# Reshaping a helical minibinder for a DUF2383 protein

A tryptophan sits at one end of the binding site on this DUF2383 domain-containing protein, its broad ring flanked by charged side chains. Beyond it, the mostly helical surface runs through several alanines to a patch of leucines and prolines.

Target sequence: MSYPEYQADLQRIHESEVYGRAVFDTAARLTRHRGRKAKWLALKALEEQTLQRYLDYMAQTGQSVIEPTGWALKGRAEGAALAAMPWRLAMTLVRNATGPFQEKFLRLKEHAKEEERAFFAYVYAHEKALEAFAEKELARDPDSLKAVESLLAG

Starting binder sequence: HESDREEARRLRDEMLEDLKQIFNSLREYFEERNDRSGSSELSDSEREVLDMLESAKDSFRDGDPDSIEDLLRAEENTLSNLRKAFRRLRR

In silico complex, binder last:
């Protein structure tokens, strides 16, 4: 993996977390159904935790943090749209949105140096937890937040 | 300047991908619902929503992303219209 590819994938993590936090925060604010609101808030909490771990990783490795321009506003607009959609459609979109991120973050994990392995494994697990949540919601499984809550506890 | 244009193009490409996923998922959702009710055709309202999304995708694909602010405004307008359309369809 070239250094420019590594830097781009690393910035993609920052972009995805700023974006995802904005999506789930906005969807939660606009959702009145208490159970669904709580689910959006759990996803937001995971985005906030992963963003903090990204910032800690960049500080530990001495790398400069670049603010991802426009991604929070994009997330707010898309979160508002998700809140207006039927729940099953929203869950389908959440599930499908994880695919491109999973591919990039799996690549980072597989090429990770020993020092990086835990962080990139966590970032990949974050995307898998979002996918698992949406899939379980579509299956009407009451334990849909299990993977998300496991990452928040750990 | 060059990095700002590159970021705008990346943001536009992600918006395009999001709109494509919304279009495909929404069409599938409408078709599945209509099959359950025995209807073989999309309603005029459903077609109008899909047409709006297709037009927005074309505009984003053909546009020159000189301004992140203009891109974000265009996406917000599209998604706001989608929100209004869902409110009408729920009724």
């Amino acid at each position: 993996m070239s250094y420019p590819e590594y830097q781009a994938d690393l910035q993609r993590i920052h972009e995805s977390e700023v974006y995802g936090r904005a999506v789930f925060d906005t969807a939660a604010r606009l959702t009145r159904h208490r159970g669904r609101k709580a689910k959006w808030l759990a996803l937001k909490a995971l985005e906030e935790q992963t963003l903090q771990r990204y910032l800690d990783y960049m500080a530990q490795t001495g790398q400069s943090v670049i603010e991802p321009t426009g991604w929070a506003l994009k997330g707010r607009a898309e979160g508002a749209a998700l809140a207006a959609m039927p729940w099953r459609l929203a869950m389908t979109l959440v599930r499908n949105a994880t695919g491109p991120f999973q591919e990039k973050f799996l690549r980072l994990k597989e090429h990770a140096k020993e020092e990086e392995r835990a962080f990139f494994a966590y970032v990949y697990a974050h995307e898998k937890a979002l996918e698992a949540f949406a899939e379980k919601e579509l299956a009407r499984d009451p334990d849909s937040l299990k993977a998300v809550e496991s990452l928040l506890a750990g | 300047h060059e990095s700002d244009r590159e970021e705008a193009r990346r943001l536009r490409d992600e918006m395009l991908e999001d709109l494509k996923q919304i279009f495909n998922s929404l069409r599938e959702y409408f078709e599945e619902r209509n099959d359950r009710s025995g209807s073989s055709e999309l309603s005029d309202s459903e077609r109008e929503v899909l047409d709006m999304l297709e037009s927005a995708k074309d505009s984003f694909r053909d546009g020159d992303p000189d301004s992140i602010e203009d891109l974000l405004r265009a996406e917000e307008n599209t998604l706001s219209n989608l929100r209004k359309a869902f409110r009408r369809l729920r009724r």

The 91-residue minibinder met this site, including the target's Trp71, with its first and third helices. A script chose the replacements, and each step was made on, and compared with, the incumbent, the leading design at that moment. All structures and effects on binding described here came from a prediction model, and none was measured in a laboratory.

## Step 1: Arginine 90 to alanine

Replacing arginine 90 with alanine made predicted affinity fall sharply. At the end of the binder's third helix, Arg90 had donated hydrogen bonds to the backbone of the target's Ala84 and Met85. Alanine has neither the reach nor the donor groups for that. Farther off, the binder's Leu11 also lost touch with the target's Lys74. The starting design remained the incumbent.

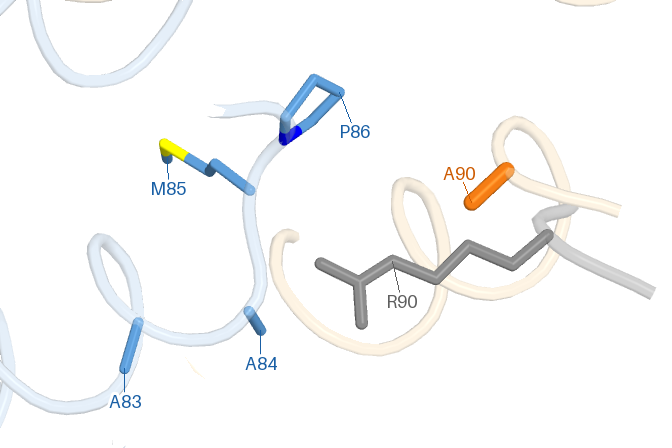
Arginine 90 to alanine near the target's Ala84 and Met85, with the old side chain gray, the new one orange and target residues blue. Throughout, dashed lines are the polar contacts of just the one model drawn; the description keeps to bonds found in a majority of the models.

## Step 2: Arginine 90 to lysine

With arginine 90 changed to lysine, predicted binding was essentially unchanged. Lysine also failed to hold the target's backbone, so the missing hydrogen bonds cannot by themselves explain the alanine result. Length or positive charge, which lysine preserves, may have mattered more. Arg90 stayed.

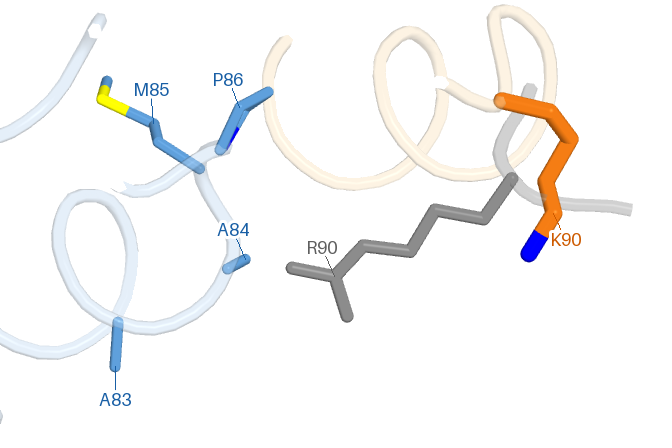
Arginine 90 to lysine beside the target's Ala84, Met85 and Pro86.

## Step 3: Leucine 79 to valine

Shortening leucine 79 to valine was predicted to weaken binding. From the third helix, leucine had covered the target's Ala77, Glu78 and Ala81; valine reached the alanines but missed Glu78, and neighboring contacts shifted. A flat, alanine-rich surface probably needs the longer side chain, and valine is also less comfortable in a helix. Leu79 was retained.

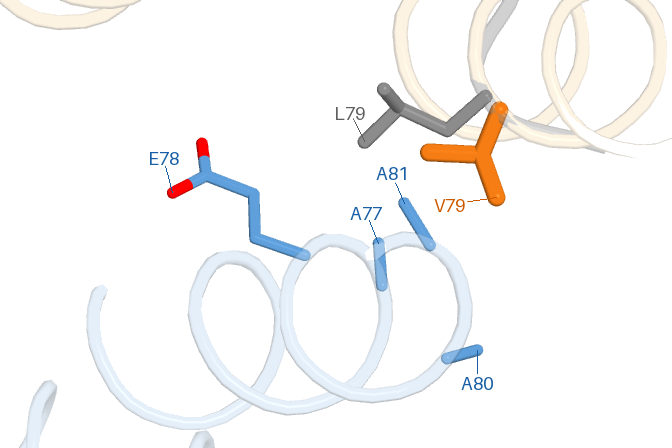
Leucine 79 to valine opposite the target's Ala77, Glu78 and Ala81.

## Step 4: Glutamate 76 to tyrosine

Exchanging glutamate 76 for tyrosine was predicted to be neutral. Neither side chain made lasting contact with the target from this third-helix position, so the ring apparently added little. The incumbent stood.

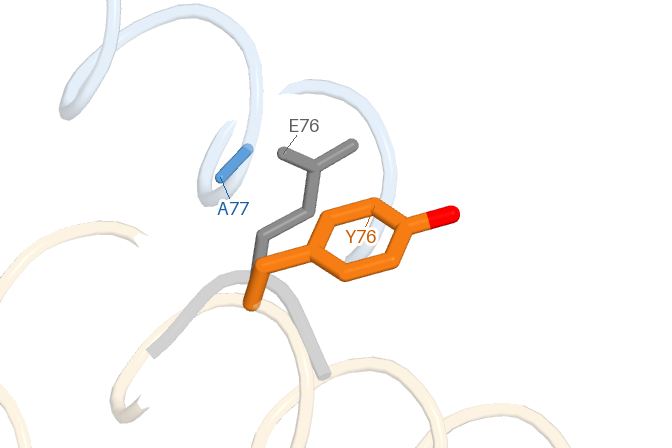
Glutamate 76 to tyrosine, shown with the target's Ala77.

## Step 5: Arginine 10 to glutamate

Switching arginine 10 to glutamate was predicted to be strongly deleterious. In the first helix, Arg10 had formed a salt bridge with the target's Glu15, despite lying near the target's Arg12. The variant could not be placed reliably on the target, so its contacts were unknown. Turning attraction to Glu15 into repulsion is a plausible cause. Arginine stayed.

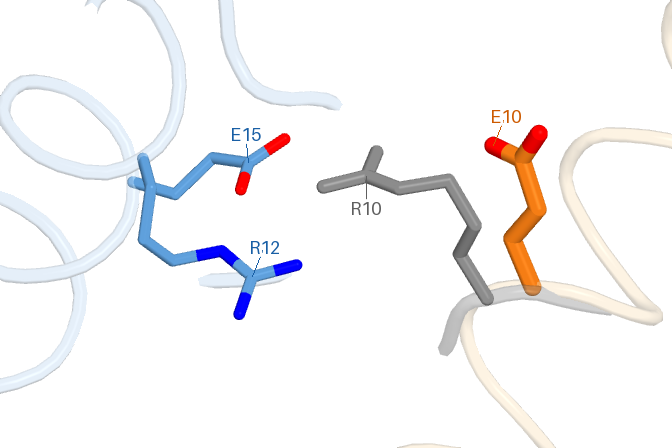
Arginine 10 to glutamate near the target's Arg12 and Glu15.

## Step 6: Glutamine 21 to isoleucine

When glutamine 21 became isoleucine, predicted affinity rose. The first-helix glutamine had only grazed the target's Leu93, Asn96 and Ala97, whereas isoleucine settled against Asn96, Ala97 and Pro100. Alanine and proline offer nonpolar surfaces, which probably suited a branched hydrocarbon better than an amide. This design became the incumbent.

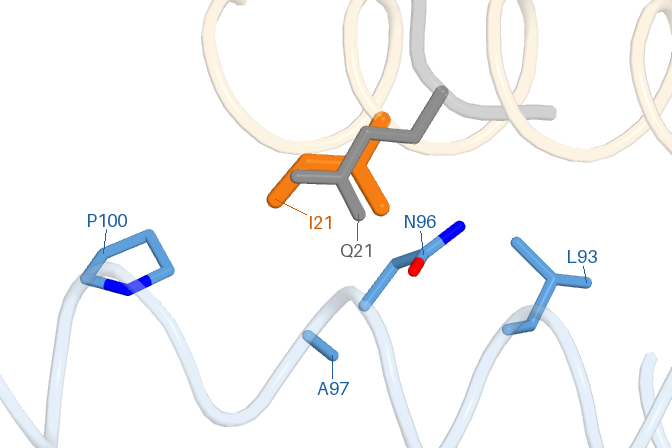
Glutamine 21 to isoleucine among the target's Leu93, Asn96, Ala97 and Pro100.

## Step 7: Leucine 72 to glutamine, glutamate 75 to glutamine, phenylalanine 86 to glutamate

Changing leucine 72 and glutamate 75 to glutamine, along with phenylalanine 86 to glutamate, greatly reduced predicted binding. Along the third helix, Leu72 had rested against the target's Leu73 and Lys74, Glu75 against its Glu78, and Phe86 against its Pro86 and Leu89. No trustworthy arrangement emerged for the variant. Making hydrophobic contacts polar may have been costly, but no single replacement could be blamed, and none was kept.

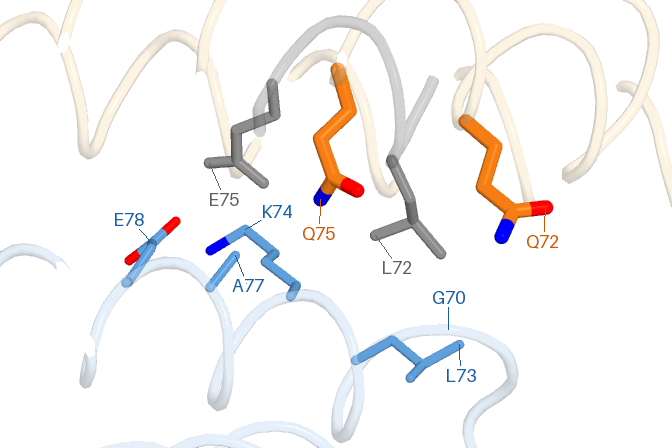
Leucine 72 and glutamate 75 to glutamine, laid onto the earlier design's pose near the target's Leu73, Lys74 and Glu78.

## Step 8: Glutamate 17 to lysine

Turning glutamate 17 into lysine left predicted affinity about level. The first-helix glutamate had leaned on the target's Pro100, and lysine gave up that contact. Neither the contact nor the charge seemed important, and Glu17 remained.

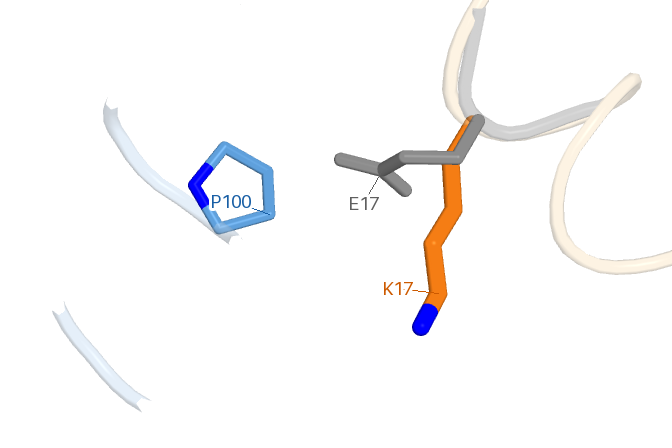
Glutamate 17 to lysine beside the target's Pro100.

## Step 9: Isoleucine 68 to valine

Trimming isoleucine 68 to valine had no clear effect on predicted binding. From the third helix, isoleucine had touched Thr69 in a target loop; valine only brushed Thr69 and Gly70. This contact apparently tolerated some loosening. The incumbent was unchanged.

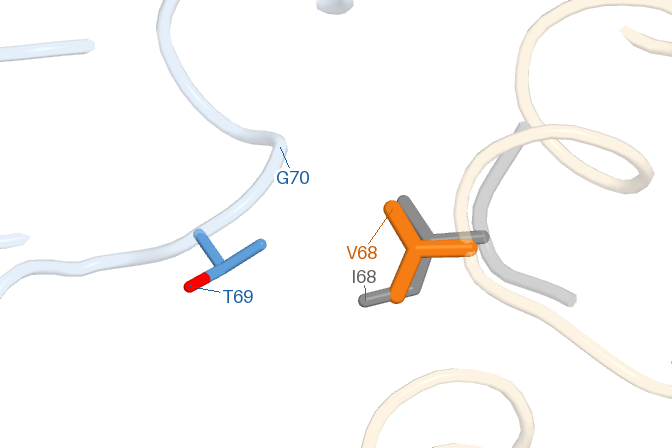
Isoleucine 68 to valine next to the target's Thr69 and Gly70.

## Step 10: Serine 25 to valine, leucine 72 to glutamate, arginine 91 to serine

The combination of serine 25 to valine, leucine 72 to glutamate and arginine 91 to serine badly underperformed in silico. Ser25, in the first helix, had touched the target's Leu93 and hydrogen-bonded to its Asn96, while terminal Arg91 had no stable partner. The variant's position on the target was too uncertain to read. Valine cannot make serine's side-chain hydrogen bond, and glutamate put a charge where Leu72 had met the target's Leu73; either could have hurt. The set was discarded.

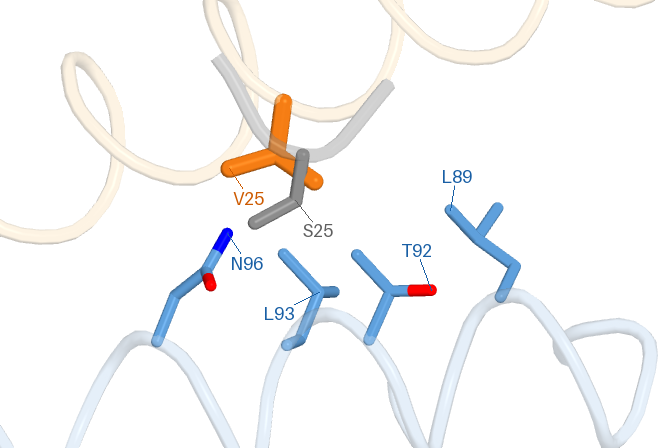
Serine 25 to valine near the target's Thr92, Leu93 and Asn96.

## Step 11: Aspartate 18 to serine, leucine 19 to phenylalanine, arginine 87 to lysine

Together, aspartate 18 to serine, leucine 19 to phenylalanine and arginine 87 to lysine improved predicted binding. In the first helix, Asp18 had formed a salt bridge with the target's Lys74 but sat near its like-charged Glu78. Serine hydrogen-bonded to both, suggesting that a neutral hydroxyl suited this mixed-charge spot. Binder positions 19 and 87 made no consistent target contact before or after, although indirect contributions could not be excluded. All three entered the incumbent.

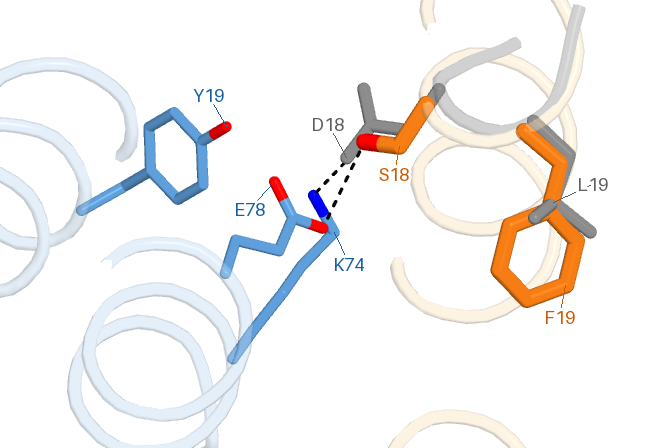
Aspartate 18 to serine and leucine 19 to phenylalanine, with the target's Tyr19, Lys74 and Glu78.

## Step 12: Glutamate 7 to tyrosine

Replacing glutamate 7 with tyrosine was predicted to strengthen binding. Early in the first helix, Glu7 had lain against the target's Thr69, hydrogen-bonding to its side chain and backbone. Tyrosine preserved the close contact and the backbone bond, and the binder's Glu75 gained a salt bridge with the target's Lys74. A broader surface, or one less negative charge near the target's Glu15, may have helped. Tyr7 was carried forward.

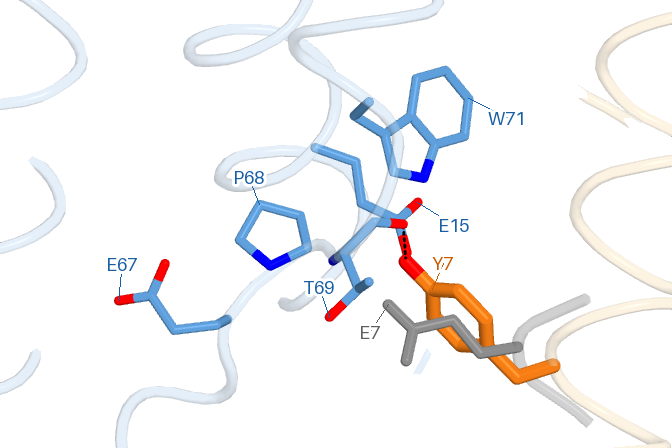
Glutamate 7 to tyrosine near the target's Glu15, Thr69 and Trp71.

## Step 13: Leucine 11 to phenylalanine

Enlarging leucine 11 to phenylalanine was neutral for predicted affinity. The first-helix leucine had rested on the target's Trp71, and the ring extended that contact to Gly70 and Lys74. However, the binder's Ser18 lost its bond to the target's Glu78, and its Leu72 drew away from the target's Gly70. Gains and losses may have canceled, and Leu11 stayed.

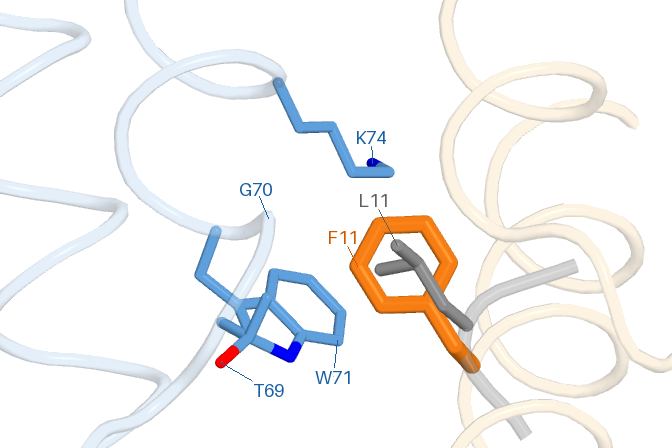
Leucine 11 to phenylalanine against the target's Gly70, Trp71 and Lys74.

## Step 14: Serine 25 to histidine, glutamate 28 to methionine, leucine 72 to glutamine

Predicted affinity fell steeply with serine 25 to histidine, glutamate 28 to methionine and leucine 72 to glutamine. His25 still met the target's Leu93 and Asn96 but lost Thr92. Glu28, in the first helix, had touched the target's Thr92, formed a salt bridge with Arg95 and hydrogen-bonded to Asn96; methionine did none of this. Gln72 kept the target's Leu73 but lost Gly70 and Lys74, and the binder's Ile21 slipped off the target's Asn96 and Ala97. With losses so scattered, the cause could not be isolated. The incumbent held.

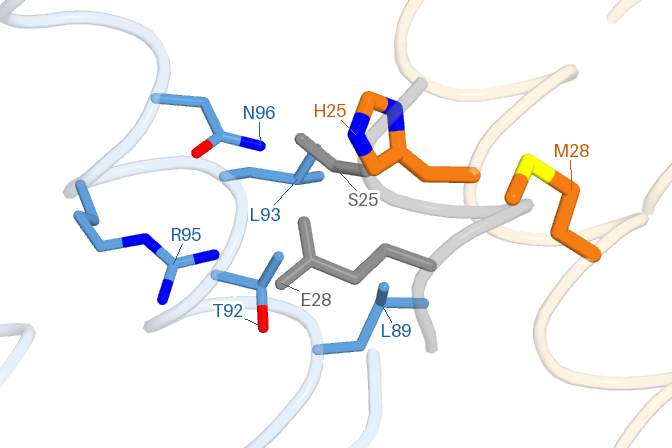
Serine 25 to histidine and glutamate 28 to methionine near the target's Thr92, Leu93, Arg95 and Asn96.

## Step 15: Arginine 10 to lysine, isoleucine 68 to leucine, glutamate 75 to arginine

Combining arginine 10 to lysine, isoleucine 68 to leucine and glutamate 75 to arginine was predicted to weaken binding severely. Lys10 maintained the salt bridge to the target's Glu15, and Leu68 met the target's Thr69. Arg75 traded a salt bridge with the target's Lys74 for one with Glu78, leaving its own positive charge beside Lys74. The binder's Leu72 also lost the target's Gly70 and Lys74. Disruption around that lysine was a possible, unproven explanation, and none of the replacements was adopted.

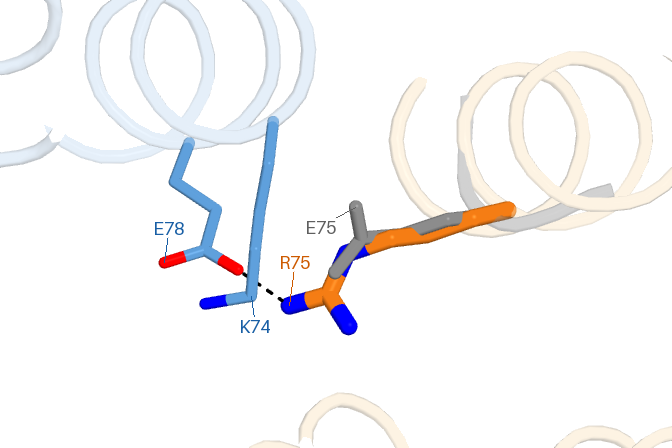
Glutamate 75 to arginine beside the target's Lys74 and Glu78.

## Step 16: Methionine 15 to valine, glutamate 75 to tyrosine, phenylalanine 86 to isoleucine

A design with methionine 15 to valine, glutamate 75 to tyrosine and phenylalanine 86 to isoleucine outperformed the incumbent in silico. Tyr75 lay across the target's Lys74 and Glu78 and hydrogen-bonded to Glu78, giving up a salt bridge but also a like-charge pairing. The other positions loosened: first-helix Val15 only skimmed the target's Lys74, which methionine had pressed against, and Ile86 made glancing contact with the target's Met85, Pro86 and Leu89. Tyrosine looked the likeliest contributor, though it was not tested alone. All three were carried forward.

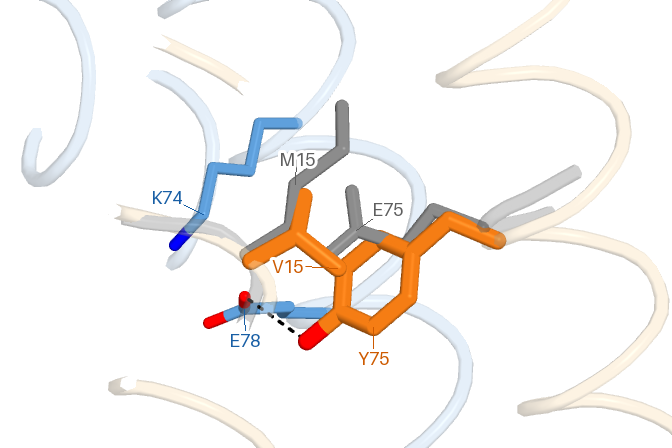
Glutamate 75 to tyrosine and methionine 15 to valine, with the target's Lys74 and Glu78.

## Step 17: Serine 3 to arginine

Predicted binding barely moved when serine 3 became arginine. Neither residue engaged the target from the binder's N-terminal loop. The binder's Tyr75 lost contact with the target's Lys74, without evident cost. Ser3 stayed.

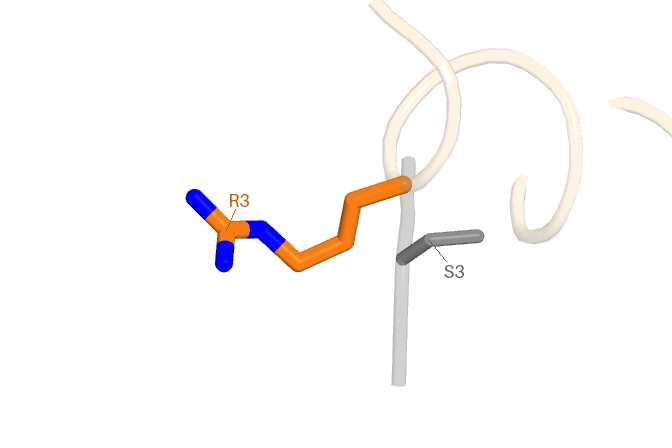
Serine 3 to arginine, with no target residue close enough to be drawn.

## Step 18: Arginine 83 to valine

Swapping arginine 83 for valine was predicted to make little difference. In the third helix, arginine had touched the target's Ala84, while valine met Ala81, Ala84 and Met85. The contacts did not explain why this wider nonpolar coverage brought no gain. Arg83 remained.

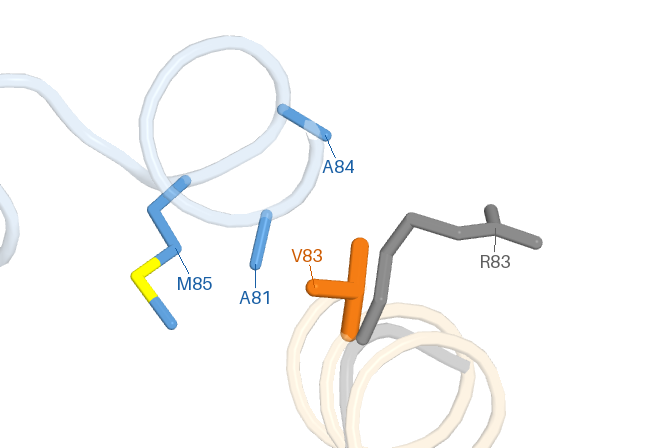
Arginine 83 to valine facing the target's Ala81, Ala84 and Met85.

## The final design

The best design overall came from step 16. It carried Tyr7, Val15, Ser18, Phe19, Ile21, Tyr75, Ile86 and Lys87, was predicted to bind far better than the starting binder, and had a confidently modelled interface.

Final binder sequence: HESDREYARRLRDEVLESFKIIFNSLREYFEERNDRSGSSELSDSEREVLDMLESAKDSFRDGDPDSIEDLLRAYENTLSNLRKAIKRLRR

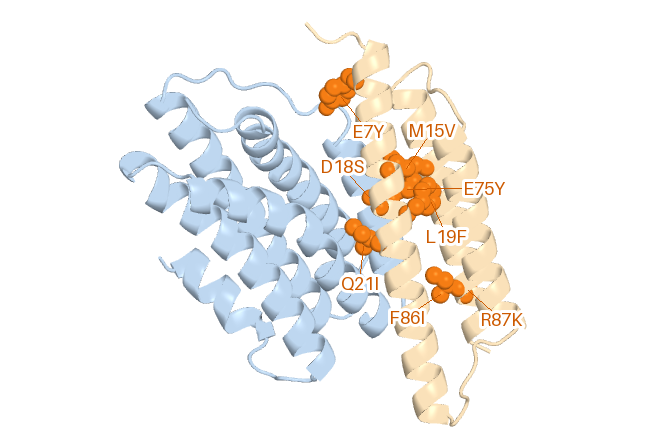
The final complex, with the target pale blue, the binder pale orange and side chains that differ from the start as orange spheres.

## What this target wants from a binder

The predictions favor nonpolar side chains with enough reach for the target's flat patches: isoleucine at binder position 21 against Ala97 and Pro100, and leucine at 79 against Ala77. In the final model, the binder's Leu11 covered the target's Trp71, and its Ile22, Leu26 and Tyr29 lined the patch around the target's Leu89 and Leu93. Tyrosine was favored at binder position 7, beside the target's Thr69.

Facing the target's Lys74 and Glu78, the predictions lean toward neutral hydrogen-bonding residues, serine at 18 and tyrosine at 75, since either charge there has a like-charged neighbor. Both arrived with other replacements, so this remains an inference. Evidence from grouped replacements likewise supports keeping the binder's Leu72, along with Ser25 and Glu28 opposite the target's Arg95 and Asn96.

The predictions argue against glutamate at binder position 10, valine at 79 and alanine at 90, and favor long, positive side chains at 10 and 90, even though neither held a lasting target contact in the final model. Polar residues at 72 appeared only in designs predicted to bind much worse. Extra contact alone, as at positions 11 and 83, did not raise predicted affinity.